# Mutations in a minibinder against a YCII-related protein

A lone arginine on a strand stands out in an otherwise helical binding site, where charged side chains mingle with alanine, methionine and leucine. The site belongs to the target, a YCII-related domain-containing protein from Alphaproteobacteria.

Target sequence, possibly one domain of the protein: MYYAILAYHEEGVVESWSKEEDAALMTELLEVNDRLVAEKSLGPAARLGPPQGAVTLRGKGAGLVIDGPFAETKEQLLGFYVVDFPTLDAAVAAARDLRRVNPTAVYEIRPISLYLPGAPLSSGEGG

Starting minibinder, 67 residues: SEAEALARARIVFRAYAEEGLRLGDSPEEVRPVFEKFYDGDVKRGRDAAAVRQIFRDEFARYLELAR

The predicted pose of the binder on its target:
């Protein structure tokens, strides 16, 4: 069964890291990722840019573009993982491994009811 | 596969170079970040020579764009 693991941090926490601290943390997170890939449990994963770069499309019809994320919250979505586990408890165990490396993060684990992988996103077409 | 692992390594180097460009980081600030990822990739068993070449290619691209 597929689950989304959504990573959140308190506002300002990621910005407080030095560039080297950020890279060191990402290196440790990639060790967890490699284990999950070896187990065939990890699908797509991404780290999002800061919420200050977000825009929100809402309103009637085609909508209006408003600067910022859809909600100002204390904890902000900064990344996600798509994982394949037999149970929610197994997906939570994987999130605990991520949190052991990244203890200031909050992880939301939600069953995926419909997963559509789409086409590969690459610039390899034509060349 | 090893090719997929190296492709991921390139993606990580590029993502952090592009973040550095967006933030206005100097090459002196970006290079230690690249060294951390090189060390991490080698620790995880990737071929050191292949990762070093990716490092060189992506850092050269960063320097060109940062001019």
């Amino acid at each position: 069964m597929y689950y989304a693991i959504l990573a959140y941090h308190e506002e300002g926490v990621v910005e407080s890291w030095s560039k080297e601290e950020d890279a060191a943390l990402m290196t440790e997170l990639l060790e967890v990722n490699d284990r999950l890939v070896a187990e065939k449990s990890l699908g797509p994963a991404a780290r999002l840019g800061p919420p200050q770069g977000a825009v929100t499309l809402r309103g009637k019809g085609a909508g209006l573009v408003i600067d910022g994320p859809f909600a100002e919250t204390k904890e902000q979505l900064l990344g996600f993982y798509v994982v394949d586990f037999p149970t929610l408890d197994a997906a939570v165990a994987a999130a605990r491994d991520l949190r052991r490396v990244n203890p200031t993060a909050v992880y939301e684990i939600r069953p995926i009811s419909l997963y559509l992988p789409g086409a590969p996103l690459s610039s390899g077409e034509g060349g | 596969s090893e090719a997929e692992a190296l492709a991921r390594a390139r993606i990580v180097f590029r993502a952090y170079a592009e973040e550095g460009l967006r933030l206005g980081d100097s090459p002196e600030e970006v290079r230690p970040v690249f060294e951390k990822f090189y060390d991490g990739d080698v620790k995880r068993g990737r071929d050191a020579a292949a990762v070093r070449q990716i490092f060189r290619d992506e850092f050269a691209r960063y320097l060109e764009l940062a001019r």

All structures and binding effects here are inferred by computation, and none is measured.

In the starting model, binder helix 1 presents R8, V12 and Y16 to the target, helix 2 presents P32, V33, K36, F37, K43 and R44, and loops supply D25 and R46. Each mutant is made from and compared with the reference, meaning the best design so far.

## V33E

Q: What happens when glutamate replaces V33 in binder helix 2?

A: The mutation is predicted to be very harmful. V33 rests against target K19 and A23, whereas the mutant cannot be placed reliably on the target. Glutamate might seem a natural partner for K19, but a nonpolar group probably suits the lysine's hydrocarbon stem and the nearby alanine better. The starting design remains the reference.

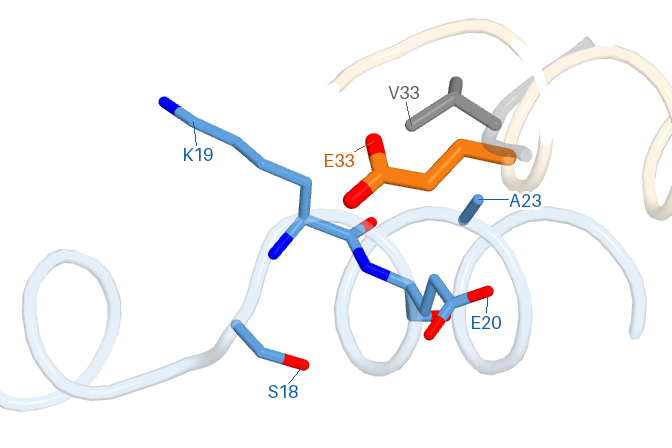
V33E laid onto the reference pose, with the old side chain gray, the new one orange, and target S18, K19, E20 and A23 blue. Each close-up shows one of several predicted models, with close polar atoms joined by dashes; the discussion ignores those that don't recur across predictions.

## E29Y

Q: How does the design fare with tyrosine in place of E29 in helix 2?

A: E29Y is predicted to be harmful and is dropped. The glutamate only grazes target K19, and the tyrosine finds no lasting partner. Losing a loose attraction between opposite charges could matter, but the contacts do not settle the cause.

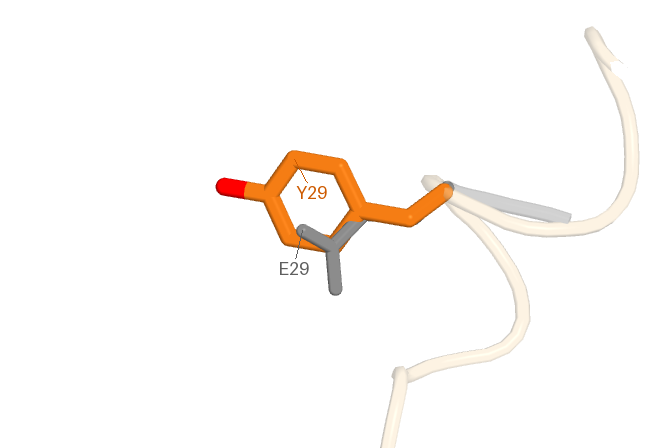
E29Y, with no target residue close enough to be drawn.

## R44K

Q: What follows from exchanging R44 in helix 2 for lysine?

A: Although it preserves the charge, the exchange is predicted to be harmful. R44 hydrogen-bonds to the backbone of target T27, lies against L30 and E31, and forms a salt bridge with D34. The lysine mutant has no dependable pose, perhaps because its amine cannot span partners as arginine's broad guanidinium group does. R44 stays.

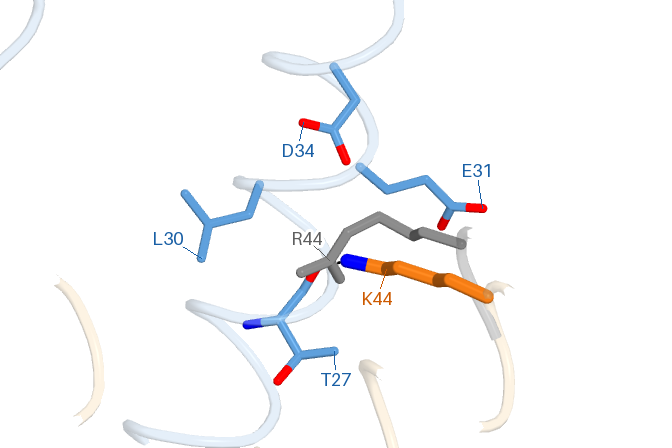
R44K beside target T27, L30, E31 and D34.

## F37L

Q: What is the effect of leucine in place of F37 in helix 2?

A: F37L is predicted to be helpful, and this mutant becomes the reference. Phenylalanine presses against target A23 and M26, while leucine only brushes A23 and T27. Elsewhere, binder Y16 gains packing against A23 and a hydrogen bond to the backbone of target D22, while binder V33 loses its contact with A23. The smaller side chain may let Y16 settle more closely.

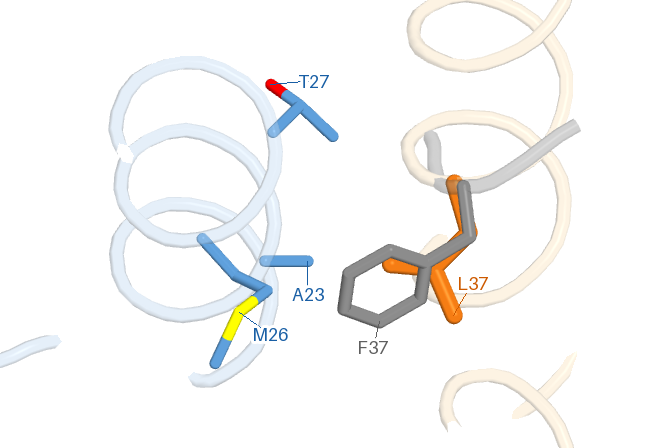
F37L with target A23, M26 and T27.

## Y16K

Q: How does the binder respond when Y16 in helix 1 becomes lysine?

A: This change is predicted to be severely harmful, so Y16 is retained. The tyrosine hydrogen-bonds to target R47 and to both the side chain and backbone of D22, and it packs against D22, A23 and M26. With lysine, no convincing pose emerges. Lysine lacks the ring's flat surface, and its charge may be unwelcome beside R47.

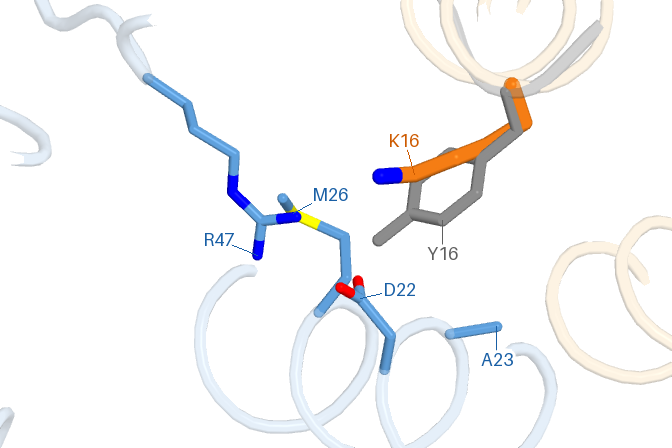
Y16K laid onto the reference pose, near target D22, A23, M26 and R47.

## L37Q

Q: What does glutamine do in place of the newly introduced L37?

A: It is predicted to be very harmful, and leucine stays. L37 touches target A23 and T27 only lightly, yet the glutamine mutant has no reliable placement. A polar amide probably pays a price for shedding water in these largely nonpolar surroundings.

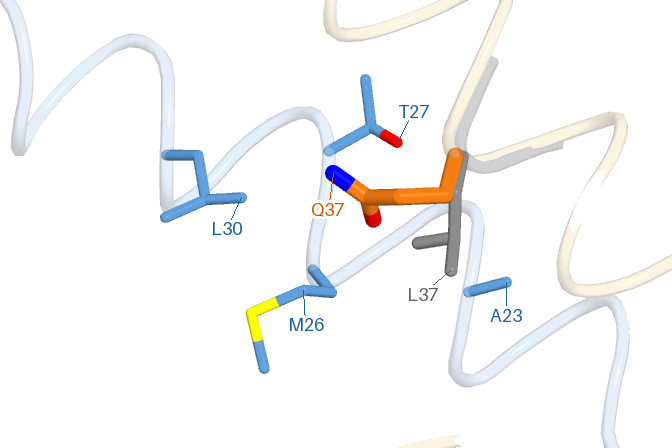
L37Q with target A23, M26, T27 and L30.

## R46N

Q: What comes of changing the binder's loop residue R46 to asparagine?

A: The mutation is predicted to be harmless, with no clear gain, and is not carried forward. The salt bridge from R46 to target D34 disappears, and asparagine makes no stable contact. Binder R44 also loses its hydrogen bond to the target T27 backbone. Both interactions therefore appear dispensable here.

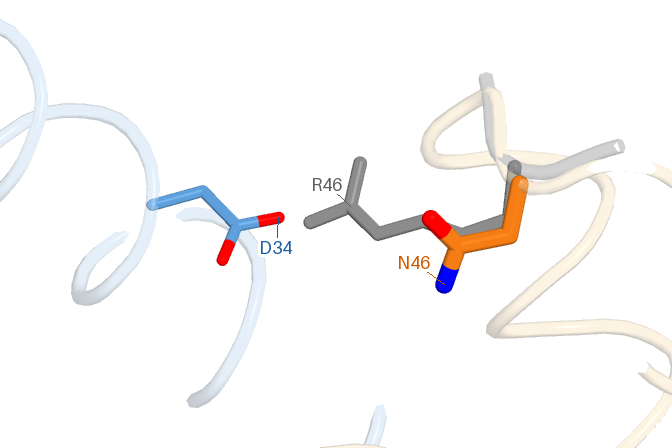
R46N beside target D34.

## D41M

Q: How does methionine compare with D41 in helix 2?

A: D41M is predicted to be helpful and joins F37L in the reference. Aspartate has no persistent target contact, whereas methionine packs against target T27. Binder R8 picks up a salt bridge with target D34, also seen in the starting model, and contact with V37, while binder K36 meets target E20. Binder R44 gives up its links to target T27, L30 and D34. The benefit may come from covering the threonine's methyl group, removing a negative charge near an acidic helix, or the wider rearrangement.

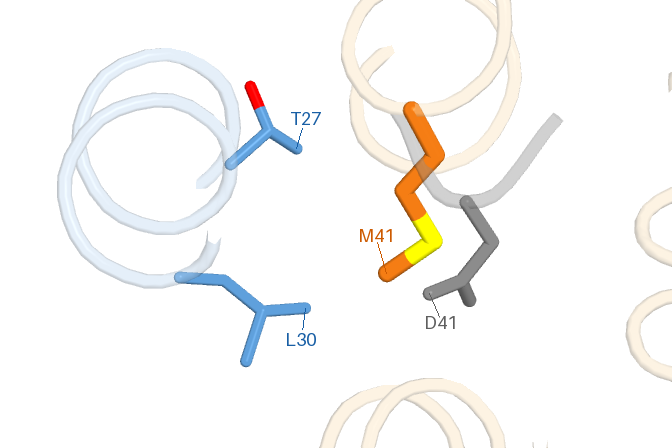
D41M with target T27 and L30.

## R46F

Q: What if loop residue R46 becomes phenylalanine?

A: The substitution is predicted to be harmful and is set aside. In the current reference R46 has no regular partner on the target, while phenylalanine reaches target L30. The added contact does not explain the result, though this loop position near acidic residues may prefer a polar side chain.

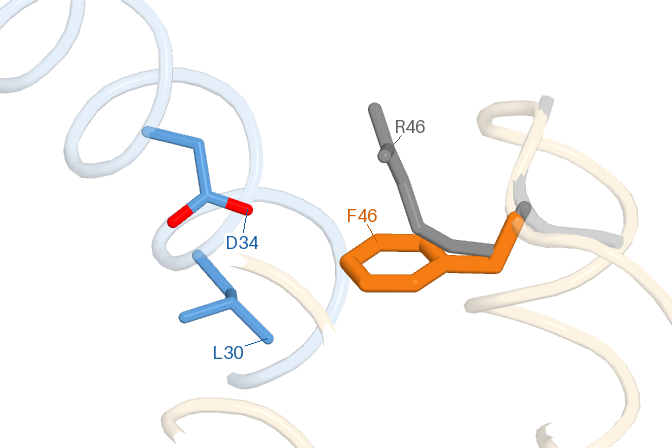
R46F near target L30 and D34.

## V33E with L37 and M41

Q: How does V33E behave once the reference carries F37L and D41M?

A: Again it is predicted to be very harmful. V33 now packs only against target K19, but glutamate still leaves the binder without a trustworthy pose. The same result in both backgrounds suggests a local intolerance of the carboxylate, and valine stays.

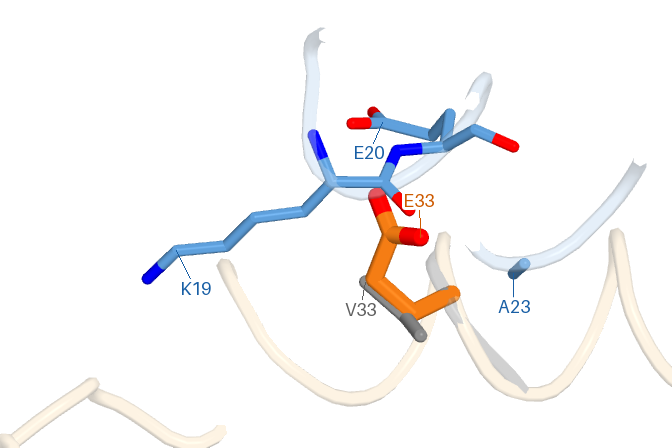
V33E laid onto the reference pose, beside target K19, E20 and A23.

## R14Y

Q: What is the consequence of replacing R14 in helix 1 with tyrosine?

A: R14Y is predicted to be neutral, leaving the reference unchanged. Arginine just skims target E125, outside the main site, and tyrosine holds no steady contact. Binder V12 gains packing against target M26 without evident benefit. Position 14 seems peripheral to the interface.

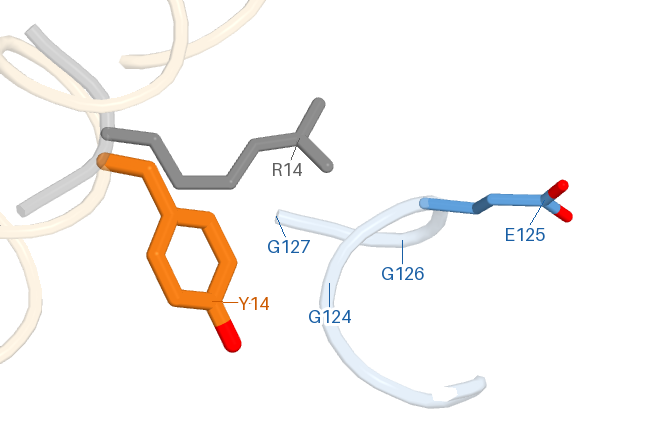
R14Y with target G124, E125, G126 and G127.

## Y16A

Q: What happens when Y16 is shortened to alanine?

A: The shortening is predicted to be highly harmful and is not kept. Alanine retains none of the tyrosine's hydrogen bonds to target D22 and R47, nor its packing around A23 and M26. Binder V12 gains contact with target M26, and binder K36 with target A23 and A24, but these do not compensate. Together with Y16K, this suggests that the ring, its hydroxyl or both anchor the interface.

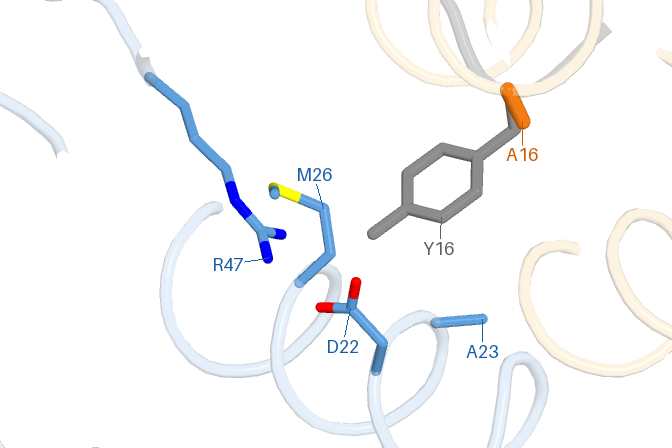
Y16A with target D22, A23, M26 and R47.

## R46I

Q: How does isoleucine fare in place of loop residue R46?

A: It is predicted to be strongly harmful, so arginine stays. Neither side chain engages the target consistently. Binder R44 regains target L30 and D34 but loses E28, binder R8 loses target V37, and binder M41 loses target T27. A β-branched residue may distort the loop and shift its neighbours. Since asparagine is tolerated and phenylalanine is not, polarity may matter more here than positive charge.

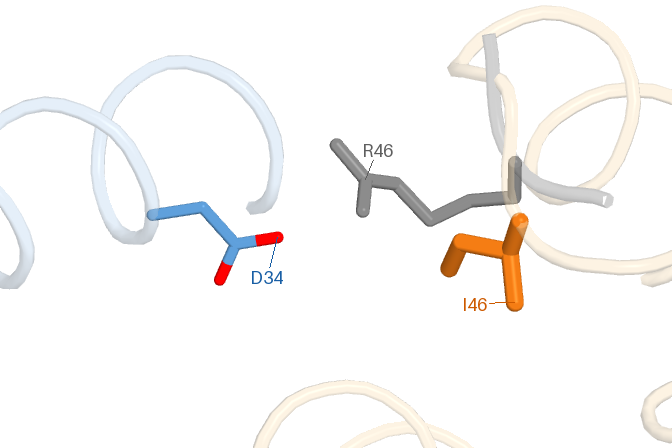
R46I near target D34.

## A5W

Q: What does tryptophan do in place of A5 in helix 1?

A: A5W is predicted to be harmless but no real improvement, and it is not adopted. Alanine scarcely reaches target D34, whereas tryptophan lies against L30 and D34. Binder R46 gains salt bridges with target E31 and D34, while binder R44 loses its bridge to E31. These changes may offset one another, so a larger contact surface need not mean a better design.

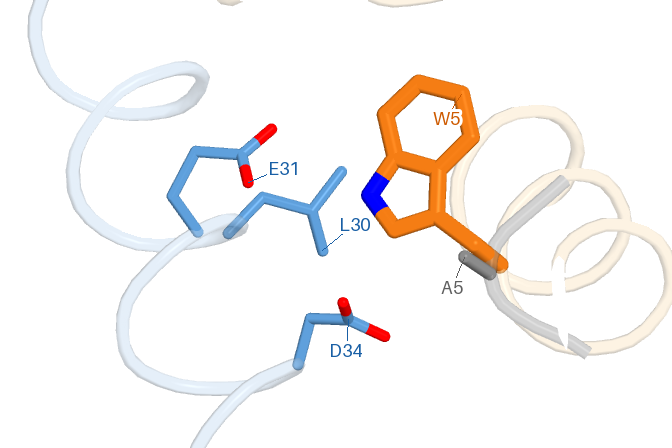
A5W with target L30, E31 and D34.

## L37N

Q: What results from putting asparagine at L37 in helix 2?

A: The mutation is predicted to be very harmful, and the reference stands. Leucine packs against target A23 in this background, while the asparagine mutant finds no well-defined pose. The two side chains are similar in shape, so this result, like L37Q, points to a need for nonpolar character.

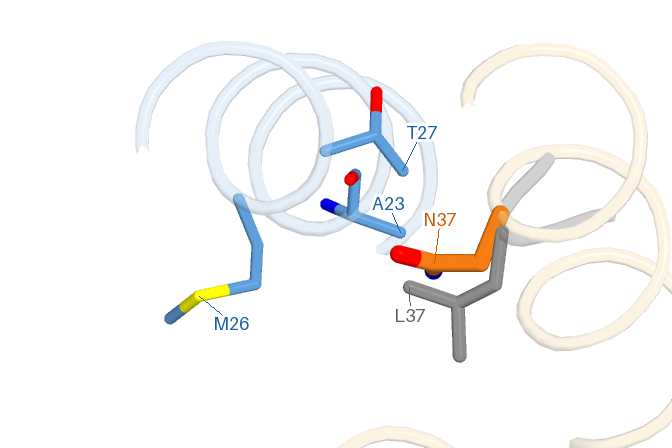
L37N laid onto the reference pose, near target A23, M26 and T27.

## G40S

Q: How does the design respond to serine at G40 in helix 2?

A: This small addition is predicted to be severely harmful. Glycine makes only glancing contact with target T27, and serine packs against it. Binder V12 gains target M26, and binder K36 gains target A23 and A24. These gains do not account for the outcome, although the helices may approach too closely here to accommodate a hydroxyl comfortably. Glycine is retained.

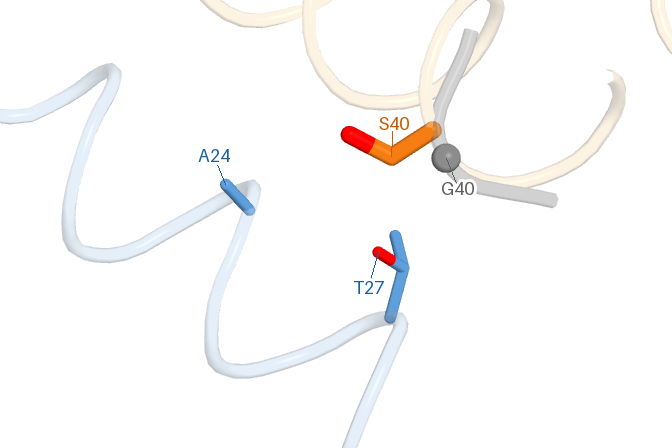
G40S beside target A24 and T27.

## K36V

Q: What is the effect of valine in place of K36 in helix 2?

A: K36V is predicted to be helpful and enters the reference. Lysine packs only against target E20, while valine keeps that contact and adds A23 and A24. Binder M41 loses its packing against target T27. A compact nonpolar side chain probably suits the alanine patch better than a long, flexible, charged one.

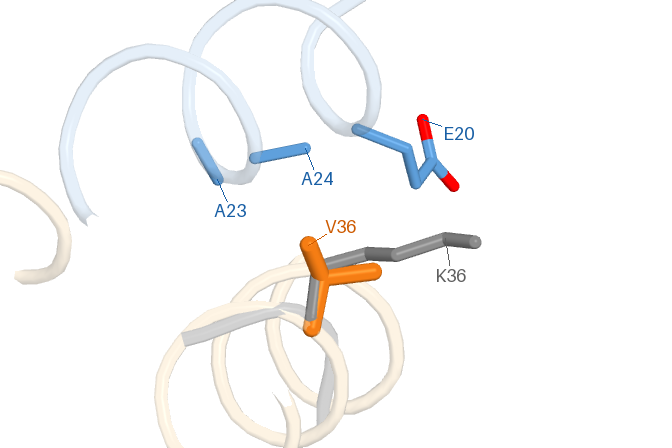
K36V with target E20, A23 and A24.

## V12K

Q: What happens when V12 in helix 1 becomes lysine?

A: V12K is predicted to be very harmful, so valine stays. V12 nestles against target M26 and L30, whereas the mutant cannot be positioned with confidence. Although target E31 and D34 are nearby, lysine probably forces a charge onto the hydrophobic part of the site.

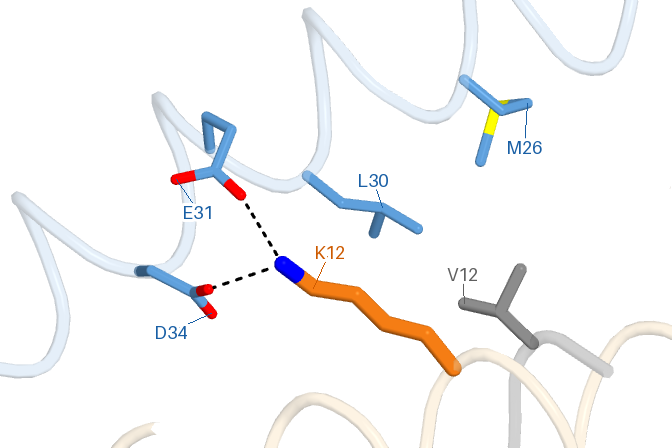
V12K with target M26, L30, E31 and D34.

## K36V, F37L and D41M together

The best design overall carries K36V, F37L and D41M. It is predicted to be far better than the start, and its interface is modelled with confidence.

Final sequence: SEAEALARARIVFRAYAEEGLRLGDSPEEVRPVFEVLYDGMVKRGRDAAAVRQIFRDEFARYLELAR

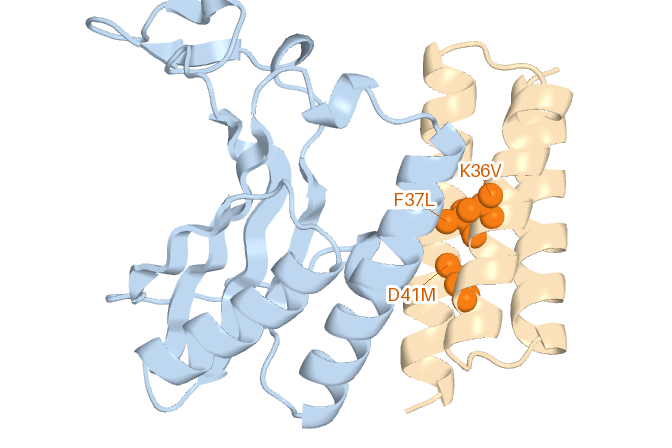
The whole final complex, with the target pale blue, the binder pale orange, and the side chains that differ from the start as orange spheres.

## What this target wants from a binder

The predictions favor a tyrosine at binder position 16, hydrogen-bonding to target D22 and R47 while covering A23 and M26. Around it they favor modest nonpolar side chains: V12 against target M26 and L30, V33 against K19, V36 against E20, A23 and A24, and L37 against A23. Glycine is preferred to serine at position 40. Methionine is preferred to aspartate at 41, although its contact with target T27 does not persist in the final model.

Complementary charges border this core. Binder R8 pairs with target D34 and binder D25 with target K19, though neither binder position is varied here. Binder R44, preferred to lysine in the starting design, pairs with target E28 and E31 in the final one.

The predictions argue against replacing Y16, placing lysine at 12 or glutamate at 33, putting a polar amide at 37, exchanging E29 for tyrosine, or making loop position 46 hydrophobic. Overall, they favor compact nonpolar packing around the tyrosine, with charges kept to the rim.